The starting design was a 123-residue nanobody (VHH) that sat against a mostly helical patch of its target, a Flavobacteriaceae antitoxin of the TIGR02293 family. All structures and outcomes described here were computed with a structural model and remain plausible but unverified predictions.

Target sequence: MTAVSPLDFDSFENKGLLRYLNIDIPLRNMYDFIELSRNGIDKKALLHLAKTIDFDVKELSHVLNMSERTIQRYDLNKKLNTEASAKVLQLAKLYAKGENIFGDLSRFKSWMEHPSVALAMKKPKELLDTTFGFQLLNEELVRIEHGIFA

Starting nanobody sequence: QVQLVETGGGLVQPGGSLRLSCTASGFNITNSFTYWVRQAPGKGLEWLSEIFVLAGYISYADSVKGRFTISRDNAKNTLYLQMNSLQPDDTAVYFCAKDKGNRGPRDPGDLYWGQGTQVTVSS

The two are predicted to dock like this:
């Protein structure tokens, strides 16, 4: 079984990585992505993501399961642990997918912040504190995406 | 081919109401971003509202929030704009528009446009 095409993967993931995390490293396959998580995402990249998707430190605290004070005390080059780094990458990928589906990051940010009938009138942003919430949001985005092309 | 036809414009007194209709053909309004946009005399385009039915997404410009309501009738493939509390500065040609499938930033060249309907708010 062949891996995802290098051209498709690199084009899509590199653009998201640079845009959301300001990381200019070529991603050629999923193993590069895994290794990035293991090496750790630094606070500078975290702050770039937070600014891009309009998250404050309290919202980051909930997603990363880290106290606000811990996040604030890190210097810019401090690496997040593997679990927190993976959550940062998941968050960036979720927003990249949403931007693609909605065509505009501003539209997707608005959708994330407003109660959704499909999500029992919960705000999508409120669901980001658990893996199941991430799964639910990804499933909803897939449903929307498939409905566009139905 | 994609077509959009606006109706419902006219002359109305300040404080009055109008309901604009946009009848679409050649595409399904539920699967696309669709918009209401206006252009006042001598002015640029002002984006008023957008809707993406499939996602349950609606957005309004601050200038019309609370006064204008976008809605649709899926069976008639028709988009509506209910405009209340109209004032003279709401005088403009009102257009509906649809994205060309790229769903990128709002670029007038990347949209299908209707011909527009004139709304005039005057004593």

Numbering is sequential along each chain rather than by an antibody scheme, and all mutations were in the binder. Its CDR2 residues F52, L54, A55 and Y57 covered a hydrophobic surface formed by target F102, W111, I144, G147 and I148. Beside this surface, target R107 lay against binder F33 and Y57, formed a salt bridge with binder E50 and made a hydrogen bond to binder Y35. In CDR3, R103 reached the backbone of target I101, while R106 placed its positive charge near that of target R107.

The first design combined N31->S, E50->M and R103->S, and the binding prediction was a large loss against the parent sequence, meaning the best design up to that point. N31 had only grazed the target, but the other mutations removed the charge paired with target R107 and the side chain bonded to target I101. Either may have mattered, although the variant could not be placed reliably and the effects could not be separated.

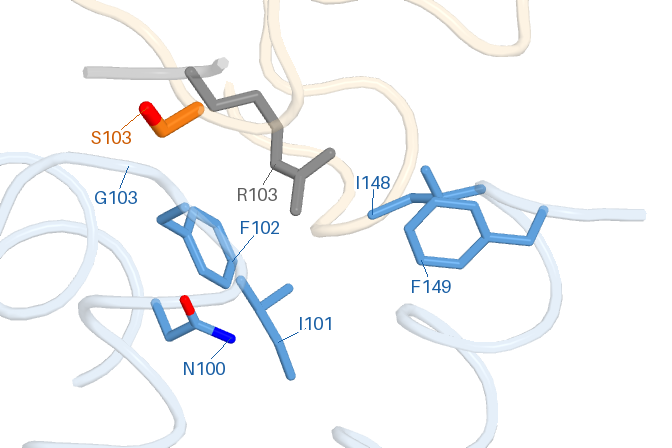
R103->S overlaid on the parent pose near target N100, I101 and F149, with the old side chain in gray, the new one in orange and target residues in blue. These views use one predicted model apiece and draw its polar contacts as dashes; the description keeps to bonds found in a majority of the models.

Predicted binding after F33->W was worse than that of the parent sequence. In CDR1, F33 had rested against target F102 and R107. Tryptophan preserved the aromatic character but yielded no dependable pose, so its larger ring may have been hard to accommodate among these particular neighbours.

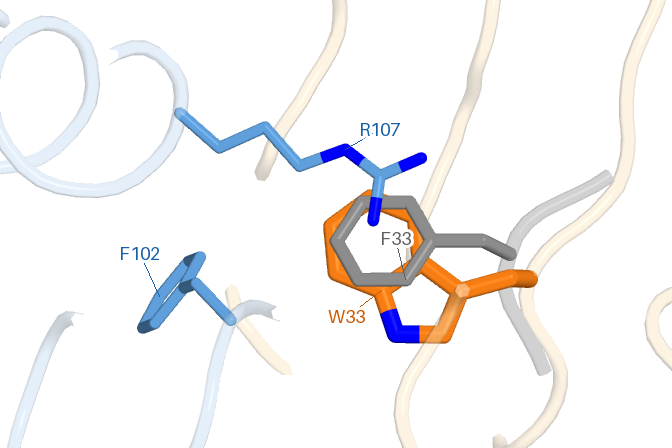
F33->W beside target F102 and R107.

Computed binding strength for the F33->Y variant seemed far lower than for the parent sequence. Tyrosine added only a hydroxyl to the ring that met target F102 and R107. Burying that group without a partner could have been costly, but the modelled complex was too uncertain to confirm this.

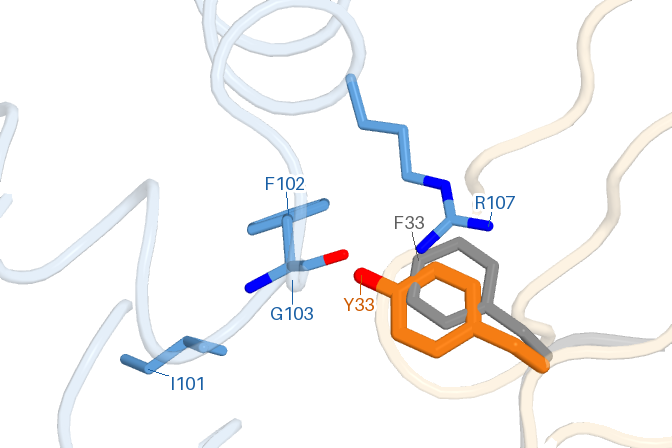
F33->Y overlaid on the parent pose near target I101, F102 and R107.

The next design carried N31->V, A55->L and Y57->E, and its expected affinity was sharply lowered, with no clear binding position. A55 had fitted against target F102 and I144, and Y57 against target F102, R107 and W111. Leucine may have crowded the first site while glutamate stripped aromatic cover from the second, though no single mutation could be blamed.

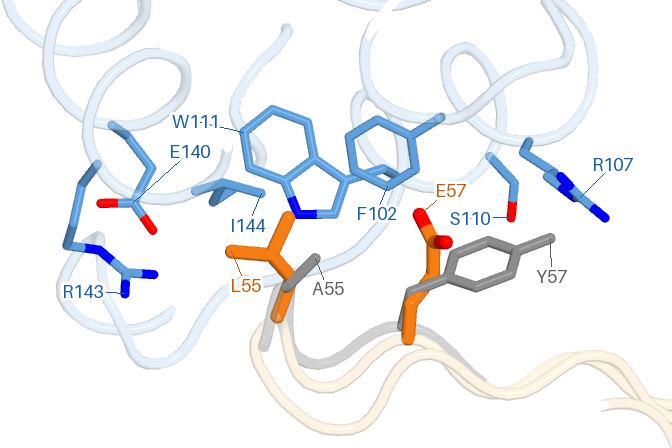
Y57->E and A55->L overlaid on the parent pose near target F102, R107, W111 and I144.

With Y35->Q, F52->E and Y57->A, the modelled complex seemed much more loosely bound, and its geometry was unresolved. The design replaced a hydrogen-bond partner of target R107 and two rings that had lain on target F102. It also put a charge where F52 had met target I144 and I148, probably a poor match for such nonpolar side chains.

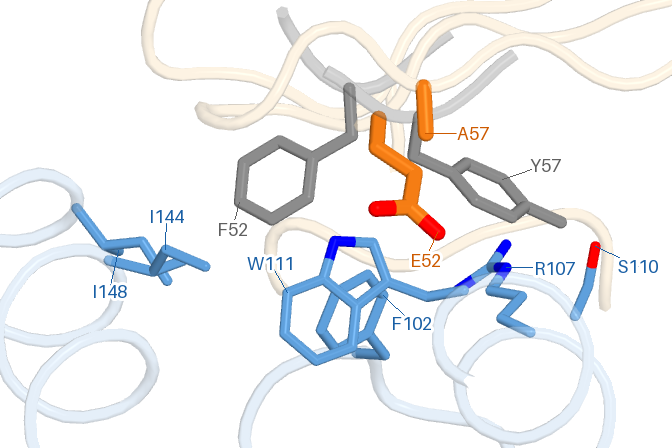
F52->E and Y57->A overlaid on the parent pose near target F102, W111, I144 and I148.

The binding prediction for N31->M alone was a large loss. This CDR1 asparagine had merely brushed target G147 and I148, and the longer, nonpolar methionine gave no trustworthy pose. Such light contacts did not explain the size of the effect.

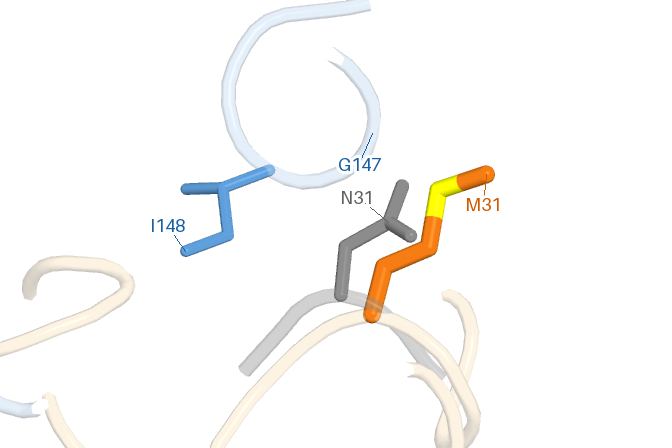
N31->M beside target G147 and I148.

After S32->A, L54->I and P105->S, computed binding was far worse than that of the parent sequence. Of the three original residues, only L54 had steadily engaged the target, touching its I144, G147 and I148 and making a backbone hydrogen bond to its R143. The variant had no settled pose. Since S32 and P105 could have supported loop shape, the loss could not be assigned to the contact residue.

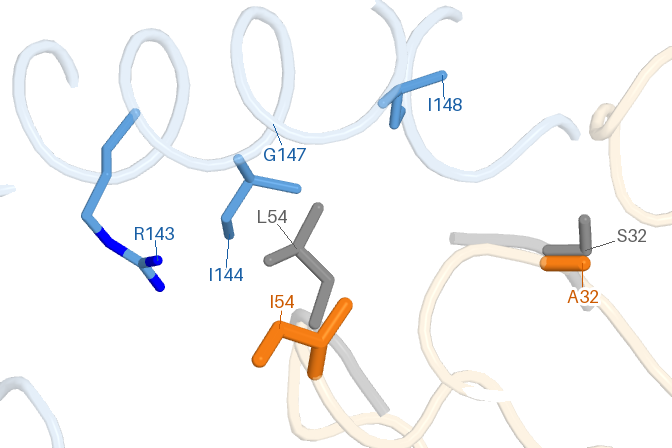
L54->I and S32->A overlaid on the parent pose near target R143, I144, G147 and I148.

Predicted binding strength for the design with N28->S, S32->A and F33->W was far lower than for the parent sequence, and its placement was uncertain. Neither N28 nor S32 had held a lasting target contact. The drop was nevertheless larger than with F33->W alone, suggesting that one or both helped to position CDR1.

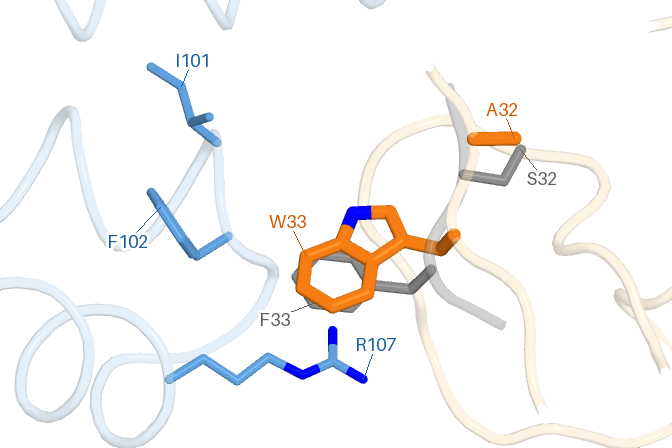
F33->W and S32->A with target I101, F102 and R107.

Another design introduced F52->P, L54->F and Y57->P, which greatly lowered the expected affinity. All three original residues had lain on the target's hydrophobic surface, and no convincing arrangement replaced theirs. Proline restricts the backbone and lacks an amide hydrogen, so the two prolines may have distorted CDR2 as well as removing aromatic contacts.

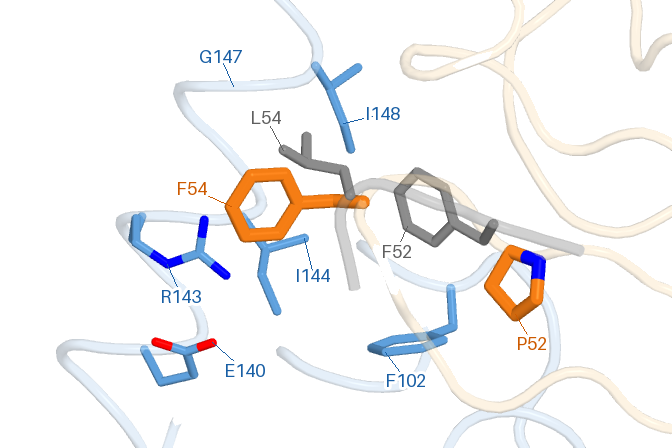
L54->F and F52->P overlaid on the parent pose near target F102, I144, G147 and I148.

With F52->L, the modelled complex seemed more tightly bound. Phenylalanine had touched target F102, I144 and I148, whereas leucine kept only the last of these. Elsewhere, binder R103 moved its hydrogen bond from the backbone of target I101 to target N100. A smaller side chain that was still hydrophobic may have let the surrounding loops settle better. This design became the parent sequence.

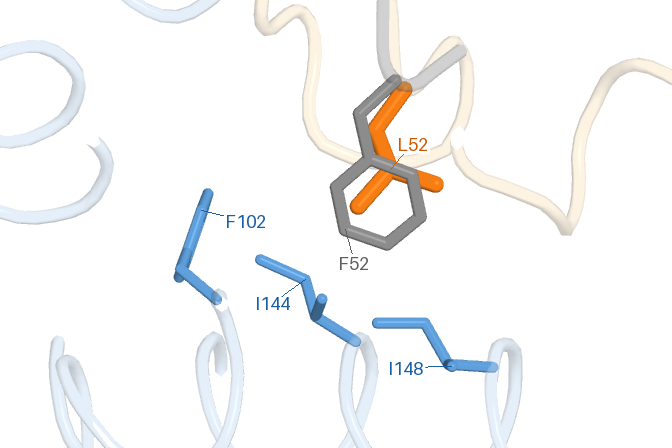
F52->L beside target F102, I144 and I148.

The binding prediction for L54->I on this background was a gain, and the mutation was carried forward. Both residues made a backbone hydrogen bond to target R143 and lay against target I144 and G147, so the contacts did not explain the improvement. Isoleucine branches closer to the backbone and may have fitted more snugly. Its earlier poor showing presumably reflected the accompanying mutations or the presence of binder F52.

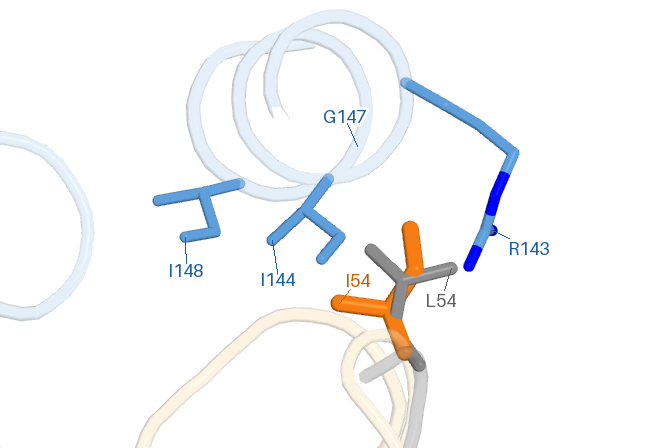
L54->I beside target R143, I144, G147 and I148.

Predicted binding after T34->I was far worse than that of the parent sequence, and no reliable pose emerged. T34 had made no persistent contact with the target, which left the cause unclear. It lay between binder F33 and Y35, however, and a bulkier residue might have displaced those neighbours.

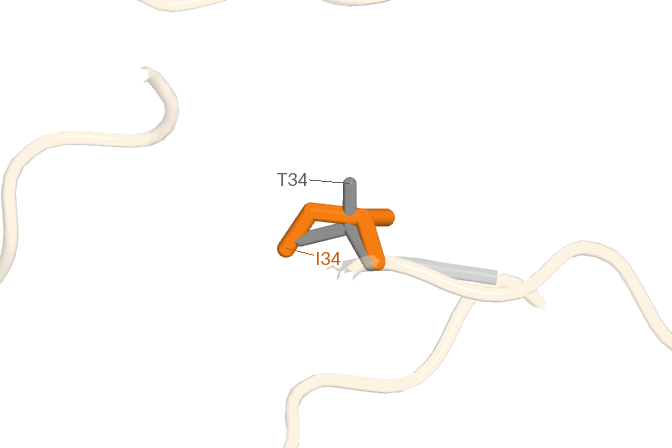
T34->I overlaid on the parent pose, with no target residue close enough to be drawn.

Computed binding strength for the R103->F variant seemed far lower than for the parent sequence. This CDR3 arginine had bonded to the backbone of target N100 while lying along target N100, I101 and F149. A phenylalanine side chain cannot donate that hydrogen bond, a plausible reason for the loss, although its own position remained undetermined.

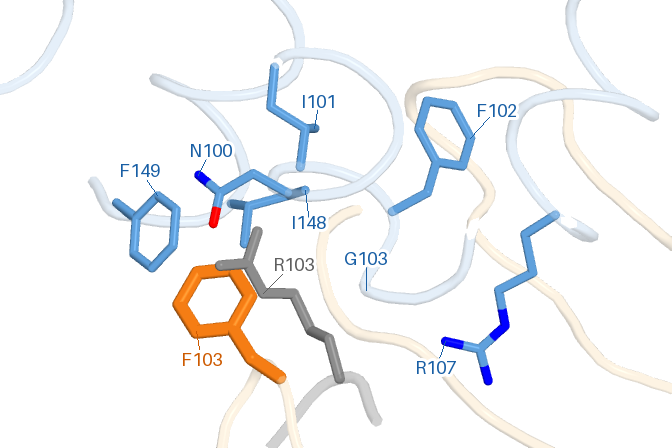
R103->F overlaid on the parent pose near target N100, I101 and F149.

The following design combined N31->F, F33->W and L111->A, and its expected affinity was raised. F31 touched target G147 and W33 touched target F102 and R107, as their predecessors had, while binder position 111 in CDR3 still made no steady contact. Target R107 lost its hydrogen bond to binder Y35 and gained one to the backbone of binder G104. Because F33->W had been unfavourable in the starting design, its acceptance here probably depended on the revised CDR2 or the companion mutations. None could be credited individually, and all three entered the parent sequence.

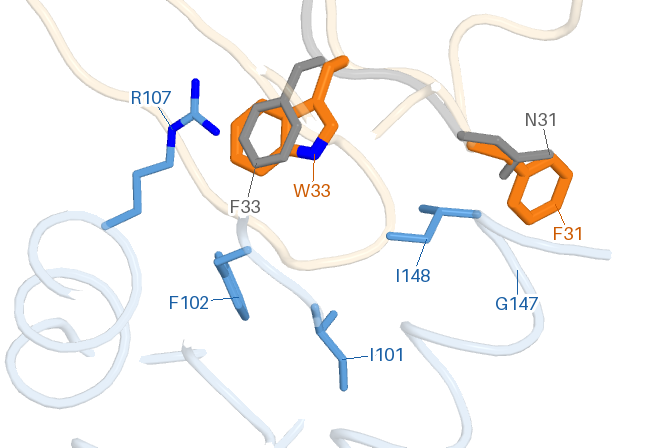
F33->W and N31->F with target F102, R107, G147 and I148.

With I54->D, the modelled complex seemed far more loosely bound and had no well-defined arrangement. Isoleucine had rested on target I144 while its backbone bonded to target R143. Aspartate might in principle have paired with that arginine, but trading hydrophobic contact for a partly buried charge apparently cost more.

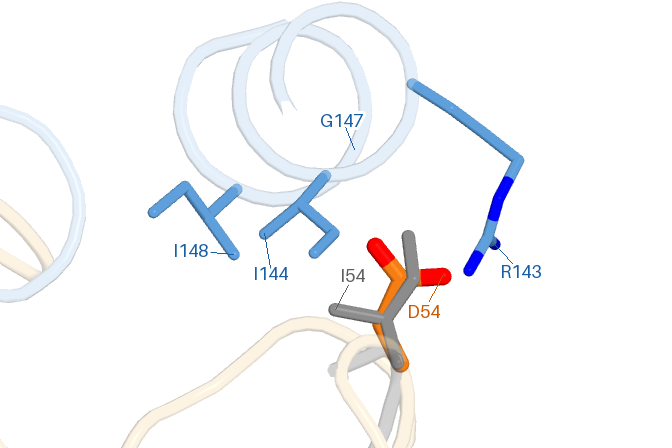
I54->D overlaid on the parent pose near target R143, I144, G147 and I148.

The binding prediction for G101->R was essentially no change, and the parent sequence was retained. Glycine and arginine at this CDR3 position both made only glancing contact with target F149, suggesting that the added side chain remained largely in solvent.

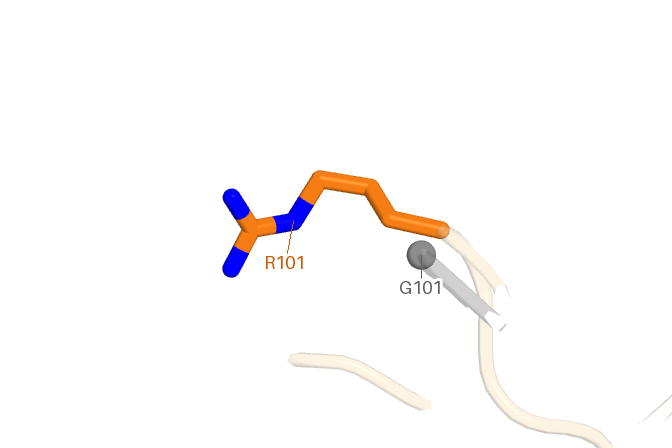
G101->R, with no target residue close enough to be drawn.

Predicted binding after A55->K was far worse than that of the parent sequence. Alanine had nestled against target F102 and I144, with a backbone hydrogen bond to target W111. The lysine variant could not be positioned with confidence. Like the earlier design containing leucine here, it was consistent with a site that had little room for a long side chain.

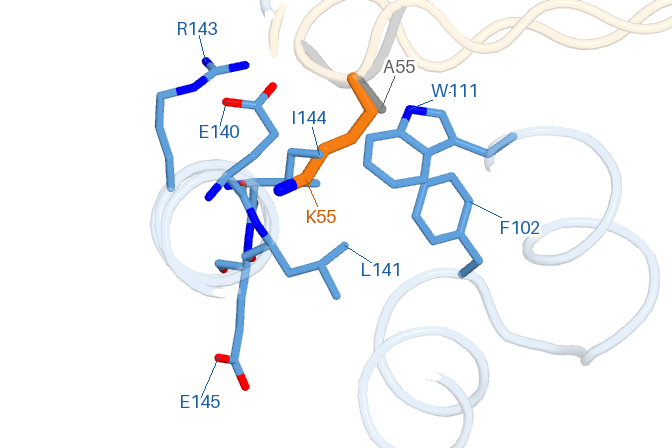
A55->K overlaid on the parent pose near target F102, W111, E140 and I144.

The best design overall thus carried N31->F, F33->W, F52->L, L54->I and L111->A. It was predicted to bind far better than the starting design, although confidence in its interface was only moderate.

Final nanobody sequence: QVQLVETGGGLVQPGGSLRLSCTASGFNITFSWTYWVRQAPGKGLEWLSEILVIAGYISYADSVKGRFTISRDNAKNTLYLQMNSLQPDDTAVYFCAKDKGNRGPRDPGDAYWGQGTQVTVSS

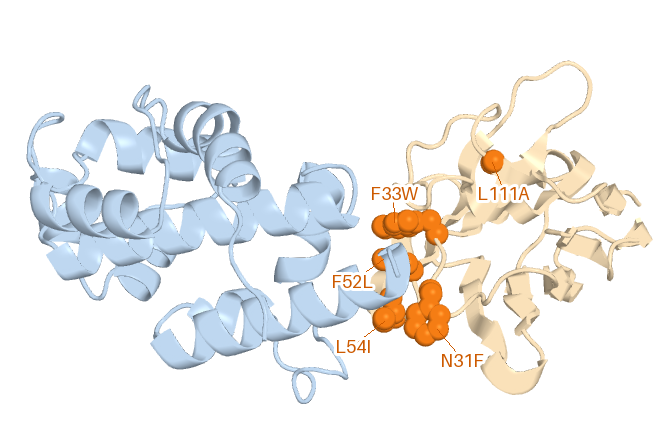
The whole final complex, with the target in pale blue, the binder in pale orange and the side chains that differ from the start as orange spheres.

Taken together, the predictions favoured a closely fitted, nonpolar CDR2 face. This meant leucine at binder position 52 against target I148, isoleucine at 54 against target I144, a small alanine at 55 against target F102 and I144, and an aromatic tyrosine at 57 across target F102, R107 and W111. Backbone hydrogen bonds from binder positions 54 and 55 accompanied this packing. Target R107 formed a second focus, met by the binder's aromatic W33, acidic E50 and G104 backbone, although E50, like Y57, was never mutated alone. Around these sites, the predictions favoured keeping binder R103, which bonded to target N100 and lay against target F149. Binder F31 touched target G147, binder N102 bonded to the backbone of target I148, and binder R106 formed a salt bridge with target D104 despite remaining near target R107.

The predictions disfavoured charge at binder positions 54 and 55, phenylalanine at 103, isoleucine at 34, and combinations that put glutamate or proline at 52 and 57. Methionine at 31 and tyrosine at 33 fared poorly in the starting design, and tryptophan at 33 was favoured only alongside other changes. On the target's hydrophobic surface, the changes most clearly supported were modest adjustments of shape that kept the binder's side chains nonpolar.